The target is a helix-turn-helix domain protein. Its binding site is a largely hydrophobic stretch of helices and loops, bordered by polar and charged residues.

Target sequence: MTIGKRIREVRLQNDMSLRDFAELIEVTDTAVMEWEKGISNIPFVCAIEIADRFDVKLNWLAGLED

Starting minibinder, 94 residues: MSEEELLEDLDMEEVKEILRKLLEAVREGEEVVISLVTLLNIIAYYMGSPSFKELVEKIKAKLEEEGKDGEITIKPDSTFDEIVEFLKELAKAQ

Folding the sequences together gives this model.
């Protein structure tokens, strides 16, 4: 599973729109959409913020563990 | 070598404070230079895998053996994959 699909999974499990999710982590909704679709790679600092805010493990988010 | 020794380098509040400052600087378009030890502590705090804890310990031991603190530049566009790959290559250099 790609990191983009795991970002989408986190967002949907928390019942958040792209806009709500983007506002929470202070990025554009376009950036989130591009990460989820694999158009662009998520910046390191954003990946850590998602791990911190949503209490998910960084290695899982990176697709290194299930 | 234990999880507690790795976490005792920085407590949870210290790790989160360092992360907040890093995020603020990077969001303003700044490049931030941090020590590899700082990066390793941030990663160790958010990792829950024994294999990543071993990777962090290998890198820390290598830095102590060489008697220096490495540094890394975090750019606004530095990706998570790039950071992980850098750490894996650093661990292999032994």
């Amino acid at each position: 599973m790609t990191i983009g699909k795991r970002i989408r999974e986190v967002r949907l499990q928390n019942d958040m729109s792209l806009r709500d999710f983007a506002e929470l982590i202070e990025v554009t909704d376009t950036a989130v959409m591009e990460w989820e679709k694999g158009i662009s790679n998520i910046p390191f600092v954003c990946a850590i913020e998602i791990a911190d805010r949503f209490d998910v493990k960084l290695n899982w988010l990176a697709g290194l563990e299930d | 070598m234990s999880e507690e020794e790795l976490l005792e380098d920085l407590d949870m509040e210290e790790v989160k404070e360092i992360l907040r400052k890093l995020l603020e600087a990077v969001r303003e378009g700044e490049e931030v230079v941090i020590s590899l030890v700082t990066l390793l502590n941030i990663i160790a705090y958010y990792m829950g895998s024994p294999s990543f804890k071993e990777l962090v310990e290998k890198i820390k031991a290598k830095l102590e053996e060489e008697g220096k603190d490495g540094e890394i530049t975090i750019k606004p566009d530095s990706t998570f994959d790039e950071i992980v790959e850098f750490l894996k290559e650093l661990a292999k250099a032994q």

All structures and outcomes here are computed predictions, plausible but untested by experiment. Each candidate carries mutations made to the reference, the best binder so far.

## Candidate 1

Binder Ile43 grazes target Phe44, and binder Thr79 rests on target Asn41. Is I43G+T79I an improvement or a regression?

A large predicted regression, with no reliable bound pose. Glycine may destabilize the binder's second helix, though either mutation could be responsible.

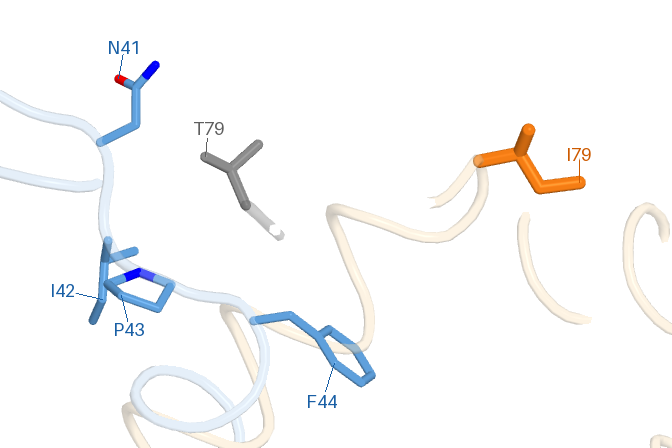
T79I, overlaid on the reference pose, with the old side chain gray, the new one orange and target Asn41, Ile42, Pro43 and Phe44 blue. These views use one predicted model apiece and draw its polar contacts as dashes; the description keeps to bonds found in a majority of the models.

## Candidate 2

Binder Leu19 lies against target Ile48, while binder Val84 has no steady partner. Does L19F+V84Y qualify as a gain?

It does: predicted binding rises, and this becomes the reference. Phe19 spans target Val45, Ile48 and Glu49, and Tyr84 meets target Leu64, which binder Phe52 releases. The larger rings probably cover more hydrophobic surface.

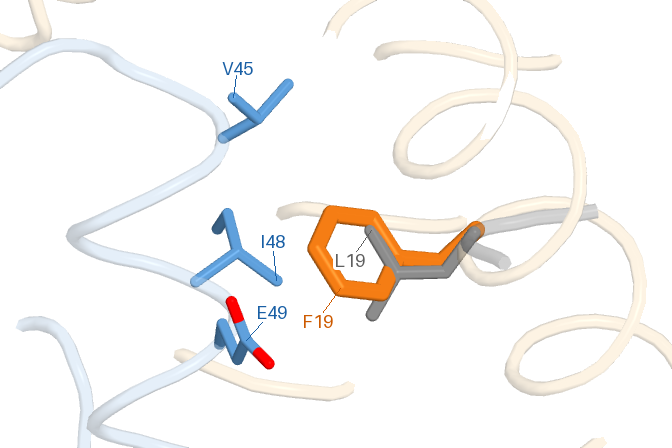
L19F beside target Val45, Ile48 and Glu49.

## Candidate 3

Binder Ile43 touches target Phe44. Binder Tyr46 contacts target Ile48, Asp52 and Leu58, hydrogen-bonding to Asp52 and, backbone to backbone, Leu58. Would I43W+Y46L help or hurt?

Hurt, the model predicts. Trp43 reaches target Phe44, Leu58 and Asn59, while Leu46 keeps its neighbors but loses both hydrogen bonds. That loss may outweigh a new bond from Trp43 to Asn59.

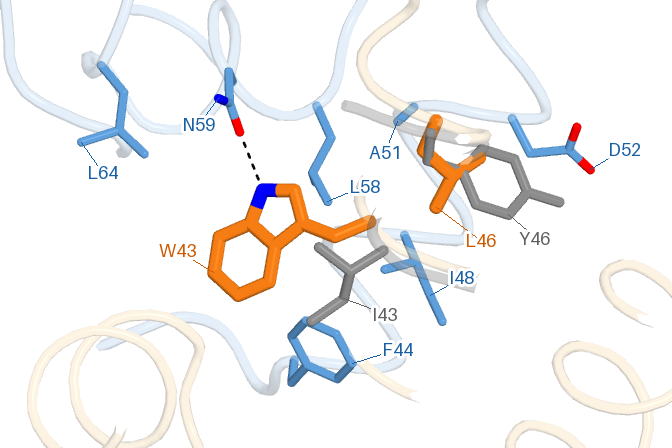
Y46L and I43W among target Phe44, Ile48, Asp52, Leu58 and Asn59.

## Candidate 4

Binder Leu23 covers target Val45 and Glu49, and binder Ile74 meets target Phe44. How does L23E+I74M look for binding?

Very poor: predicted binding deteriorates sharply, leaving the pose uncertain. Glu23 would put a negative charge beside a nonpolar valine and another glutamate, a likely mismatch.

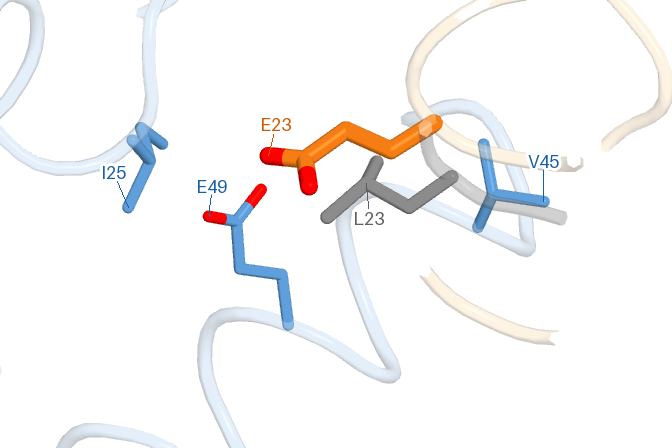
L23E near target Ile25, Val45 and Glu49.

## Candidate 5

In a binder loop, Pro76 brushes target Pro43, and Ser78 shares a backbone hydrogen bond with target Phe44. What consequence does P76W+S78D have?

Essentially none for predicted binding, so the reference stays. Trp76 contacts target Val27, Pro43, Val45 and Cys46, and Asp78 keeps the backbone bond. Binder Leu22 and Ile74 lose their contacts, perhaps canceling the gain.

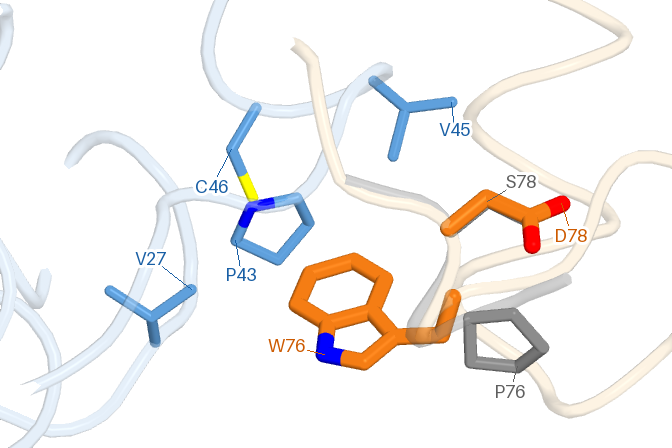
P76W and S78D with target Val27, Pro43, Val45 and Cys46.

## Candidate 6

Binder Phe19 sits on target Val45, Ile48 and Glu49. Binder Arg27 forms salt bridges with target Glu26 and Glu49 and hydrogen-bonds to the target's Ile25 backbone. Is F19W+R27N a step forward or back?

A long step back in the prediction, with no dependable pose. Tryptophan may be too bulky, and neutral asparagine cannot replace the salt bridges.

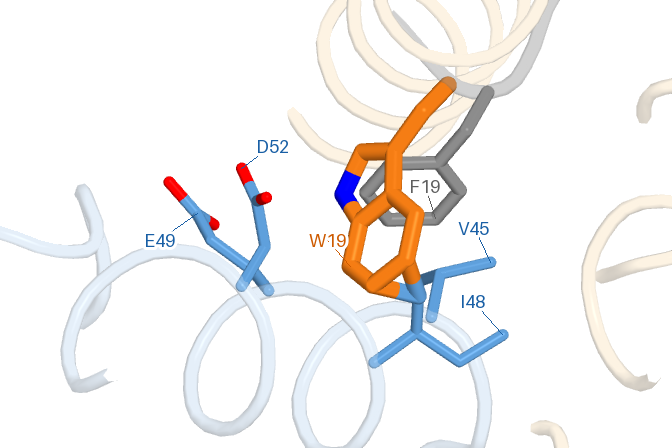
F19W beside target Val45, Ile48, Glu49 and Asp52.

## Candidate 7

Binder Phe19 covers the target's Ile48 patch, while binder Phe80 nestles among target Phe44, Ala47, Leu58 and Ala62. If only stronger binding counts, does F19K+F80Y qualify?

It does not: expected binding plunges, and no convincing complex emerges. Both mutations bring polar groups to largely nonpolar surfaces, where shedding water is probably costly.

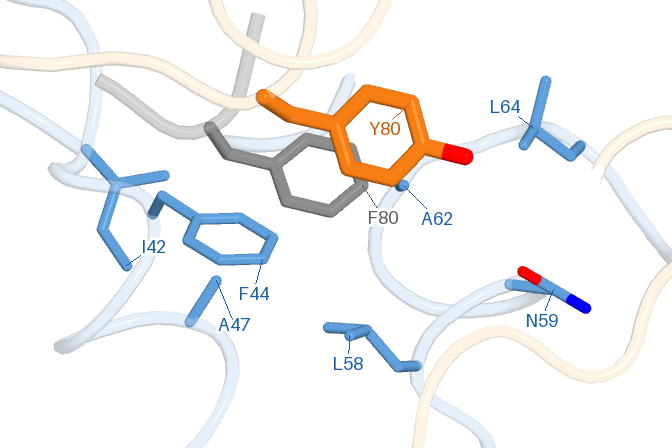
F80Y among target Phe44, Ala47, Leu58 and Ala62.

## Candidate 8

Binder Arg27 pairs with target Glu26 and Glu49, and binder Phe80 adds to its packing a backbone bond with target Ile42. Would R27M+F80Y help or hurt?

Hurt badly, by prediction. Met27 only skims the target, without salt bridges. Tyr80 loses target Ala47 and the backbone bond, and binder Tyr46 loses its bond to target Asp52. The missing charge and the added hydroxyl may both contribute.

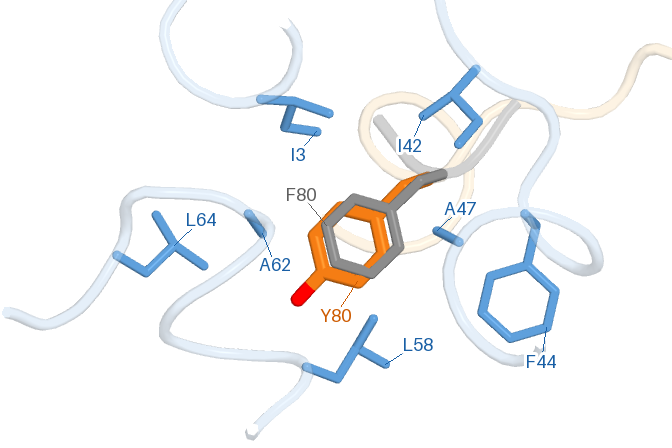
F80Y with target Ile42, Phe44, Ala47, Leu58 and Ala62.

## Candidate 9

On the binder's first helix, Leu23 touches target Val45 and Glu49, and Arg27 bridges target Glu26 and Glu49. How does L23V+R27P look?

Poor: modelled binding is far weaker, and the binder's placement is unclear. Proline removes the charge and may distort the helix, while valine has less reach than leucine.

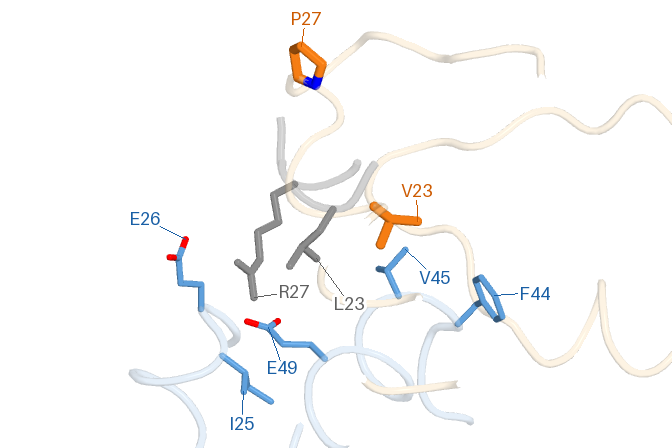
R27P and L23V, overlaid on the reference pose, near target Glu26, Val45 and Glu49.

## Candidate 10

Binder Ile42 leans on target Ile48, and binder Thr79 on target Asn41. What does I42S+T79Y do to binding?

Predicted binding becomes much weaker, with no trustworthy pose. Serine probably gives up hydrophobic packing, and the loop may not accept a larger replacement for threonine.

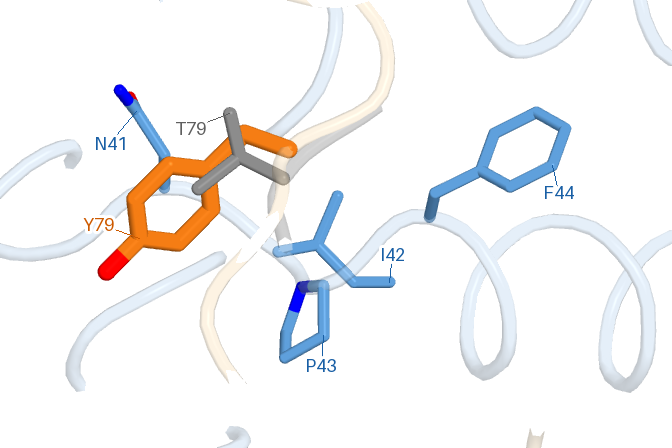
T79Y beside target Asn41, Ile42, Pro43 and Phe44.

## Candidate 11

Binder Ile43 and Ile83 both press against target Phe44. Is I43M+I83V an improvement or a regression?

A predicted improvement, and the new reference. Met43 and Val83 both retain Phe44. Binder Met47 gains a backbone bond to target Asn59, binder Ser49 touches that same residue, and binder Phe80 reaches target Leu64. Flexible methionine and smaller valine together may let the surfaces settle closer.

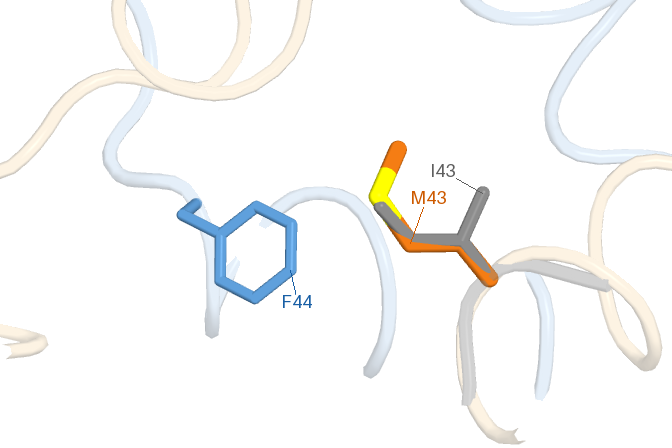
I43M against target Phe44.

## Candidate 12

Binder Tyr46 engages target Ile48, Asp52 and Leu58, while binder Asp81 grazes target Asn41. Does Y46T+D81E earn a place by improving binding?

No, computed binding drops steeply. Thr46 touches target Ala51 and Asp52 and keeps the Leu58 backbone bond, but loses the Asp52 hydrogen bond and the packing against Ile48 and Leu58. Binder Lys16 also loses its salt bridge. New contacts, including Glu81 with target Ile3, apparently cannot compensate.

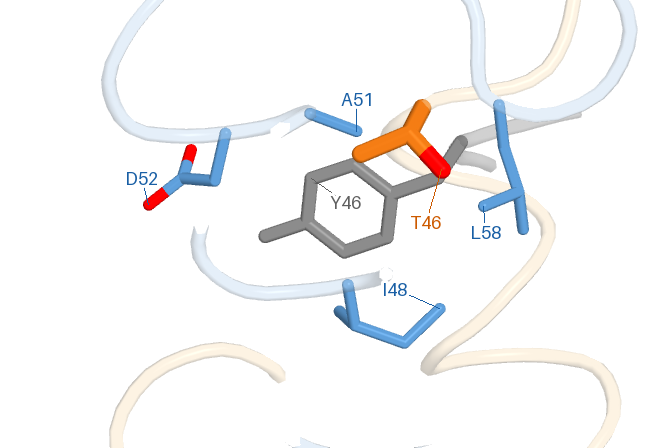
Y46T with target Ile48, Ala51, Asp52 and Leu58.

## Candidate 13

Met12 and Glu17, in the binder's first helix, make no lasting target contact. Would M12P+E17R help or hurt?

Help, according to the model, and both mutations join the reference. Neither new residue holds onto the target, and binder Phe80 loses target Leu64, so the contacts do not explain the gain.

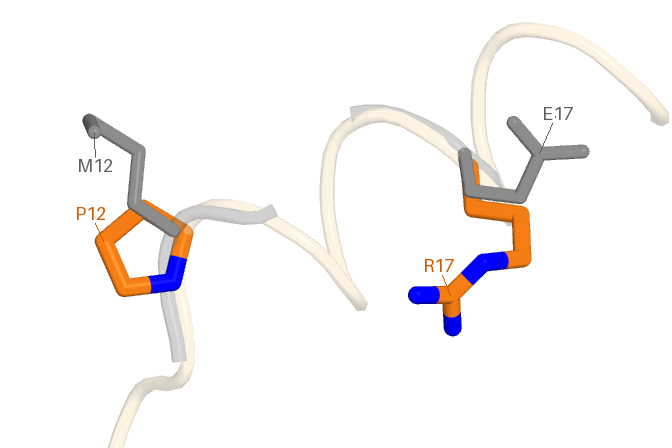
M12P and E17R, with no target residue close enough to draw.

## Candidate 14

Binder Gly48, in a loop, lightly brushes target Lys57, and binder Val83 meets target Phe44. How does G48S+V83F look?

Poor, with a large predicted loss. Ser48 rests on Lys57 and Phe83 on Phe44, and binder Arg20 gains a salt bridge to target Asp52. However, binder Leu22 and Met43 lose their packing, and binder Met47 its backbone bond. The ring may crowd Phe44, or the loop may need glycine's flexibility.

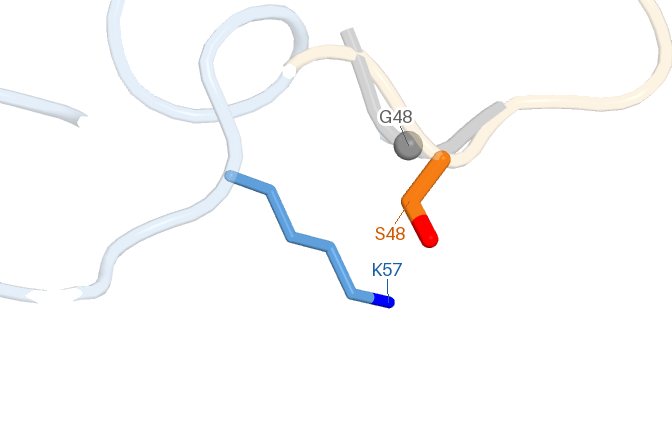
G48S beside target Lys57.

## Candidate 15

Binder Thr38 and Ser51, in the second and third helices, have no steady target partners. What follows from T38A+S51E?

Predicted binding is about unchanged, and the reference stays. Both positions remain off the interface, which probably explains the tolerance. Binder Arg20 approaches the like-charged target Arg53 without evident cost.

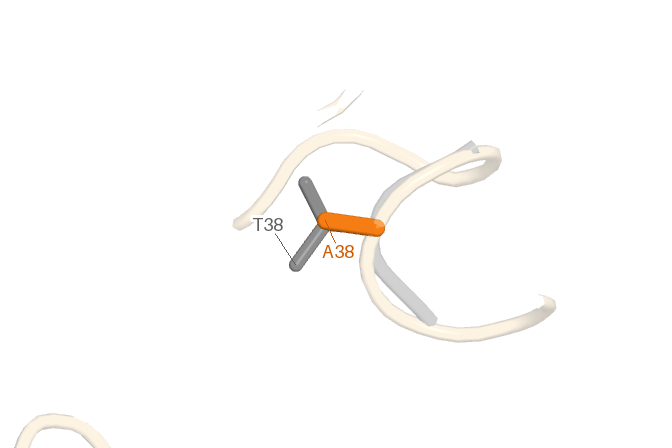
T38A, with no target residue near enough to show.

## Candidate 16

Binder Lys62 lacks a regular target contact, and binder Ser78 bonds to the backbone of target Phe44. Is K62Q+S78T better or worse than the reference?

Neither: it is predicted to perform on par and is not kept. Gln62 stays off the target, and binder Arg20 pairs with target Asp52. Thr78 preserves the bond, presumably because it uses only main-chain atoms.

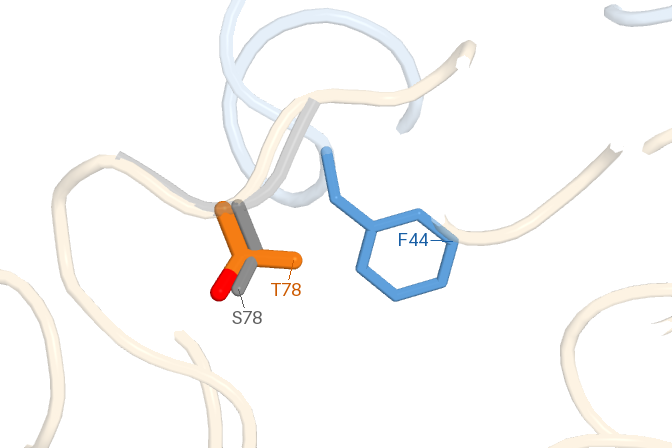
S78T next to target Phe44.

## Candidate 17

Binder Lys16 forms a salt bridge with target Asp52, and binder Thr79 touches target Asn41. Does K16Y+T79L qualify as an advance?

It does not: predicted binding falls sharply, with no well-defined pose. Tyrosine cannot supply the charge, and leucine may fit poorly beside polar Asn41.

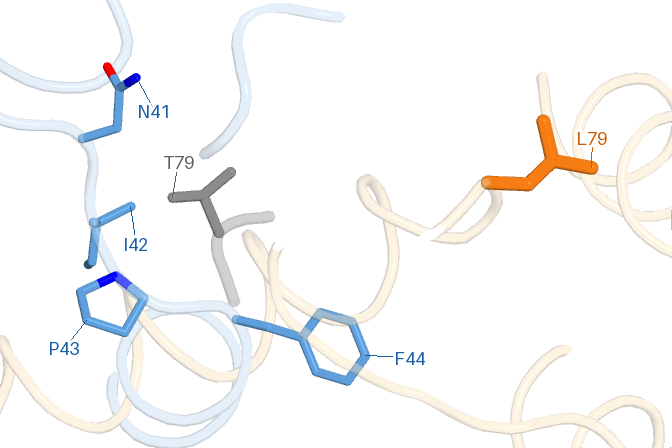
T79L, overlaid on the reference pose, near target Asn41, Ile42, Pro43 and Phe44.

## What the target wants

The best design carries L19F+V84Y, I43M+I83V and M12P+E17R, and is predicted to bind far better than the start.

Final sequence: MSEEELLEDLDPEEVKRIFRKLLEAVREGEEVVISLVTLLNIMAYYMGSPSFKELVEKIKAKLEEEGKDGEITIKPDSTFDEVYEFLKELAKAQ

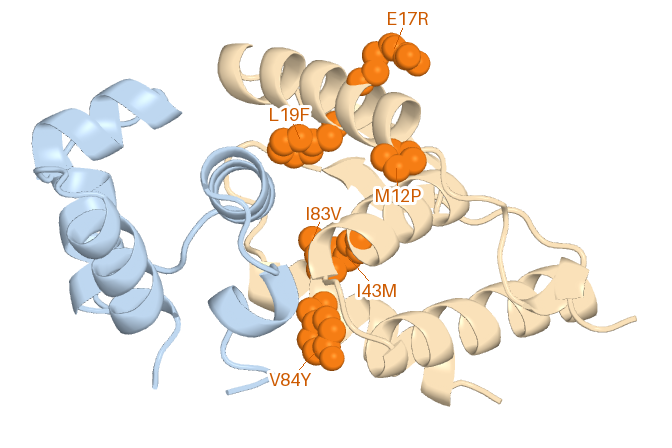
The final complex, with the target pale blue, the binder pale orange and side chains that differ from the start as orange spheres.

The predictions favor a closely fitted hydrophobic center. Binder Leu39, Met43, Ile74, Phe80 and Val83 surround target Phe44. Binder Phe19, Leu22, Leu23 and Val26 cover target Val45, and binder Tyr84 extends the aromatic packing to target Leu64.

Around that center, they favor positive binder side chains facing the target's acids: Lys16 at Asp52, and Arg27 at Glu26 and Glu49. Binder Tyr46 supplies both a ring for target Ile48 and Leu58 and a hydrogen bond to target Asp52. Binder position 78 bonds through its backbone and accepts serine, threonine or aspartate.

Because mutations come in pairs, individual effects remain inferences. With that caution, the predictions favor keeping binder Arg27, Tyr46 and Thr79, whose replacements all appear in poorer candidates. They also favor avoiding charge at binder positions 19 and 23, a hydroxyl on the ring at 80, and oversized rings at 43 and 83 beside target Phe44.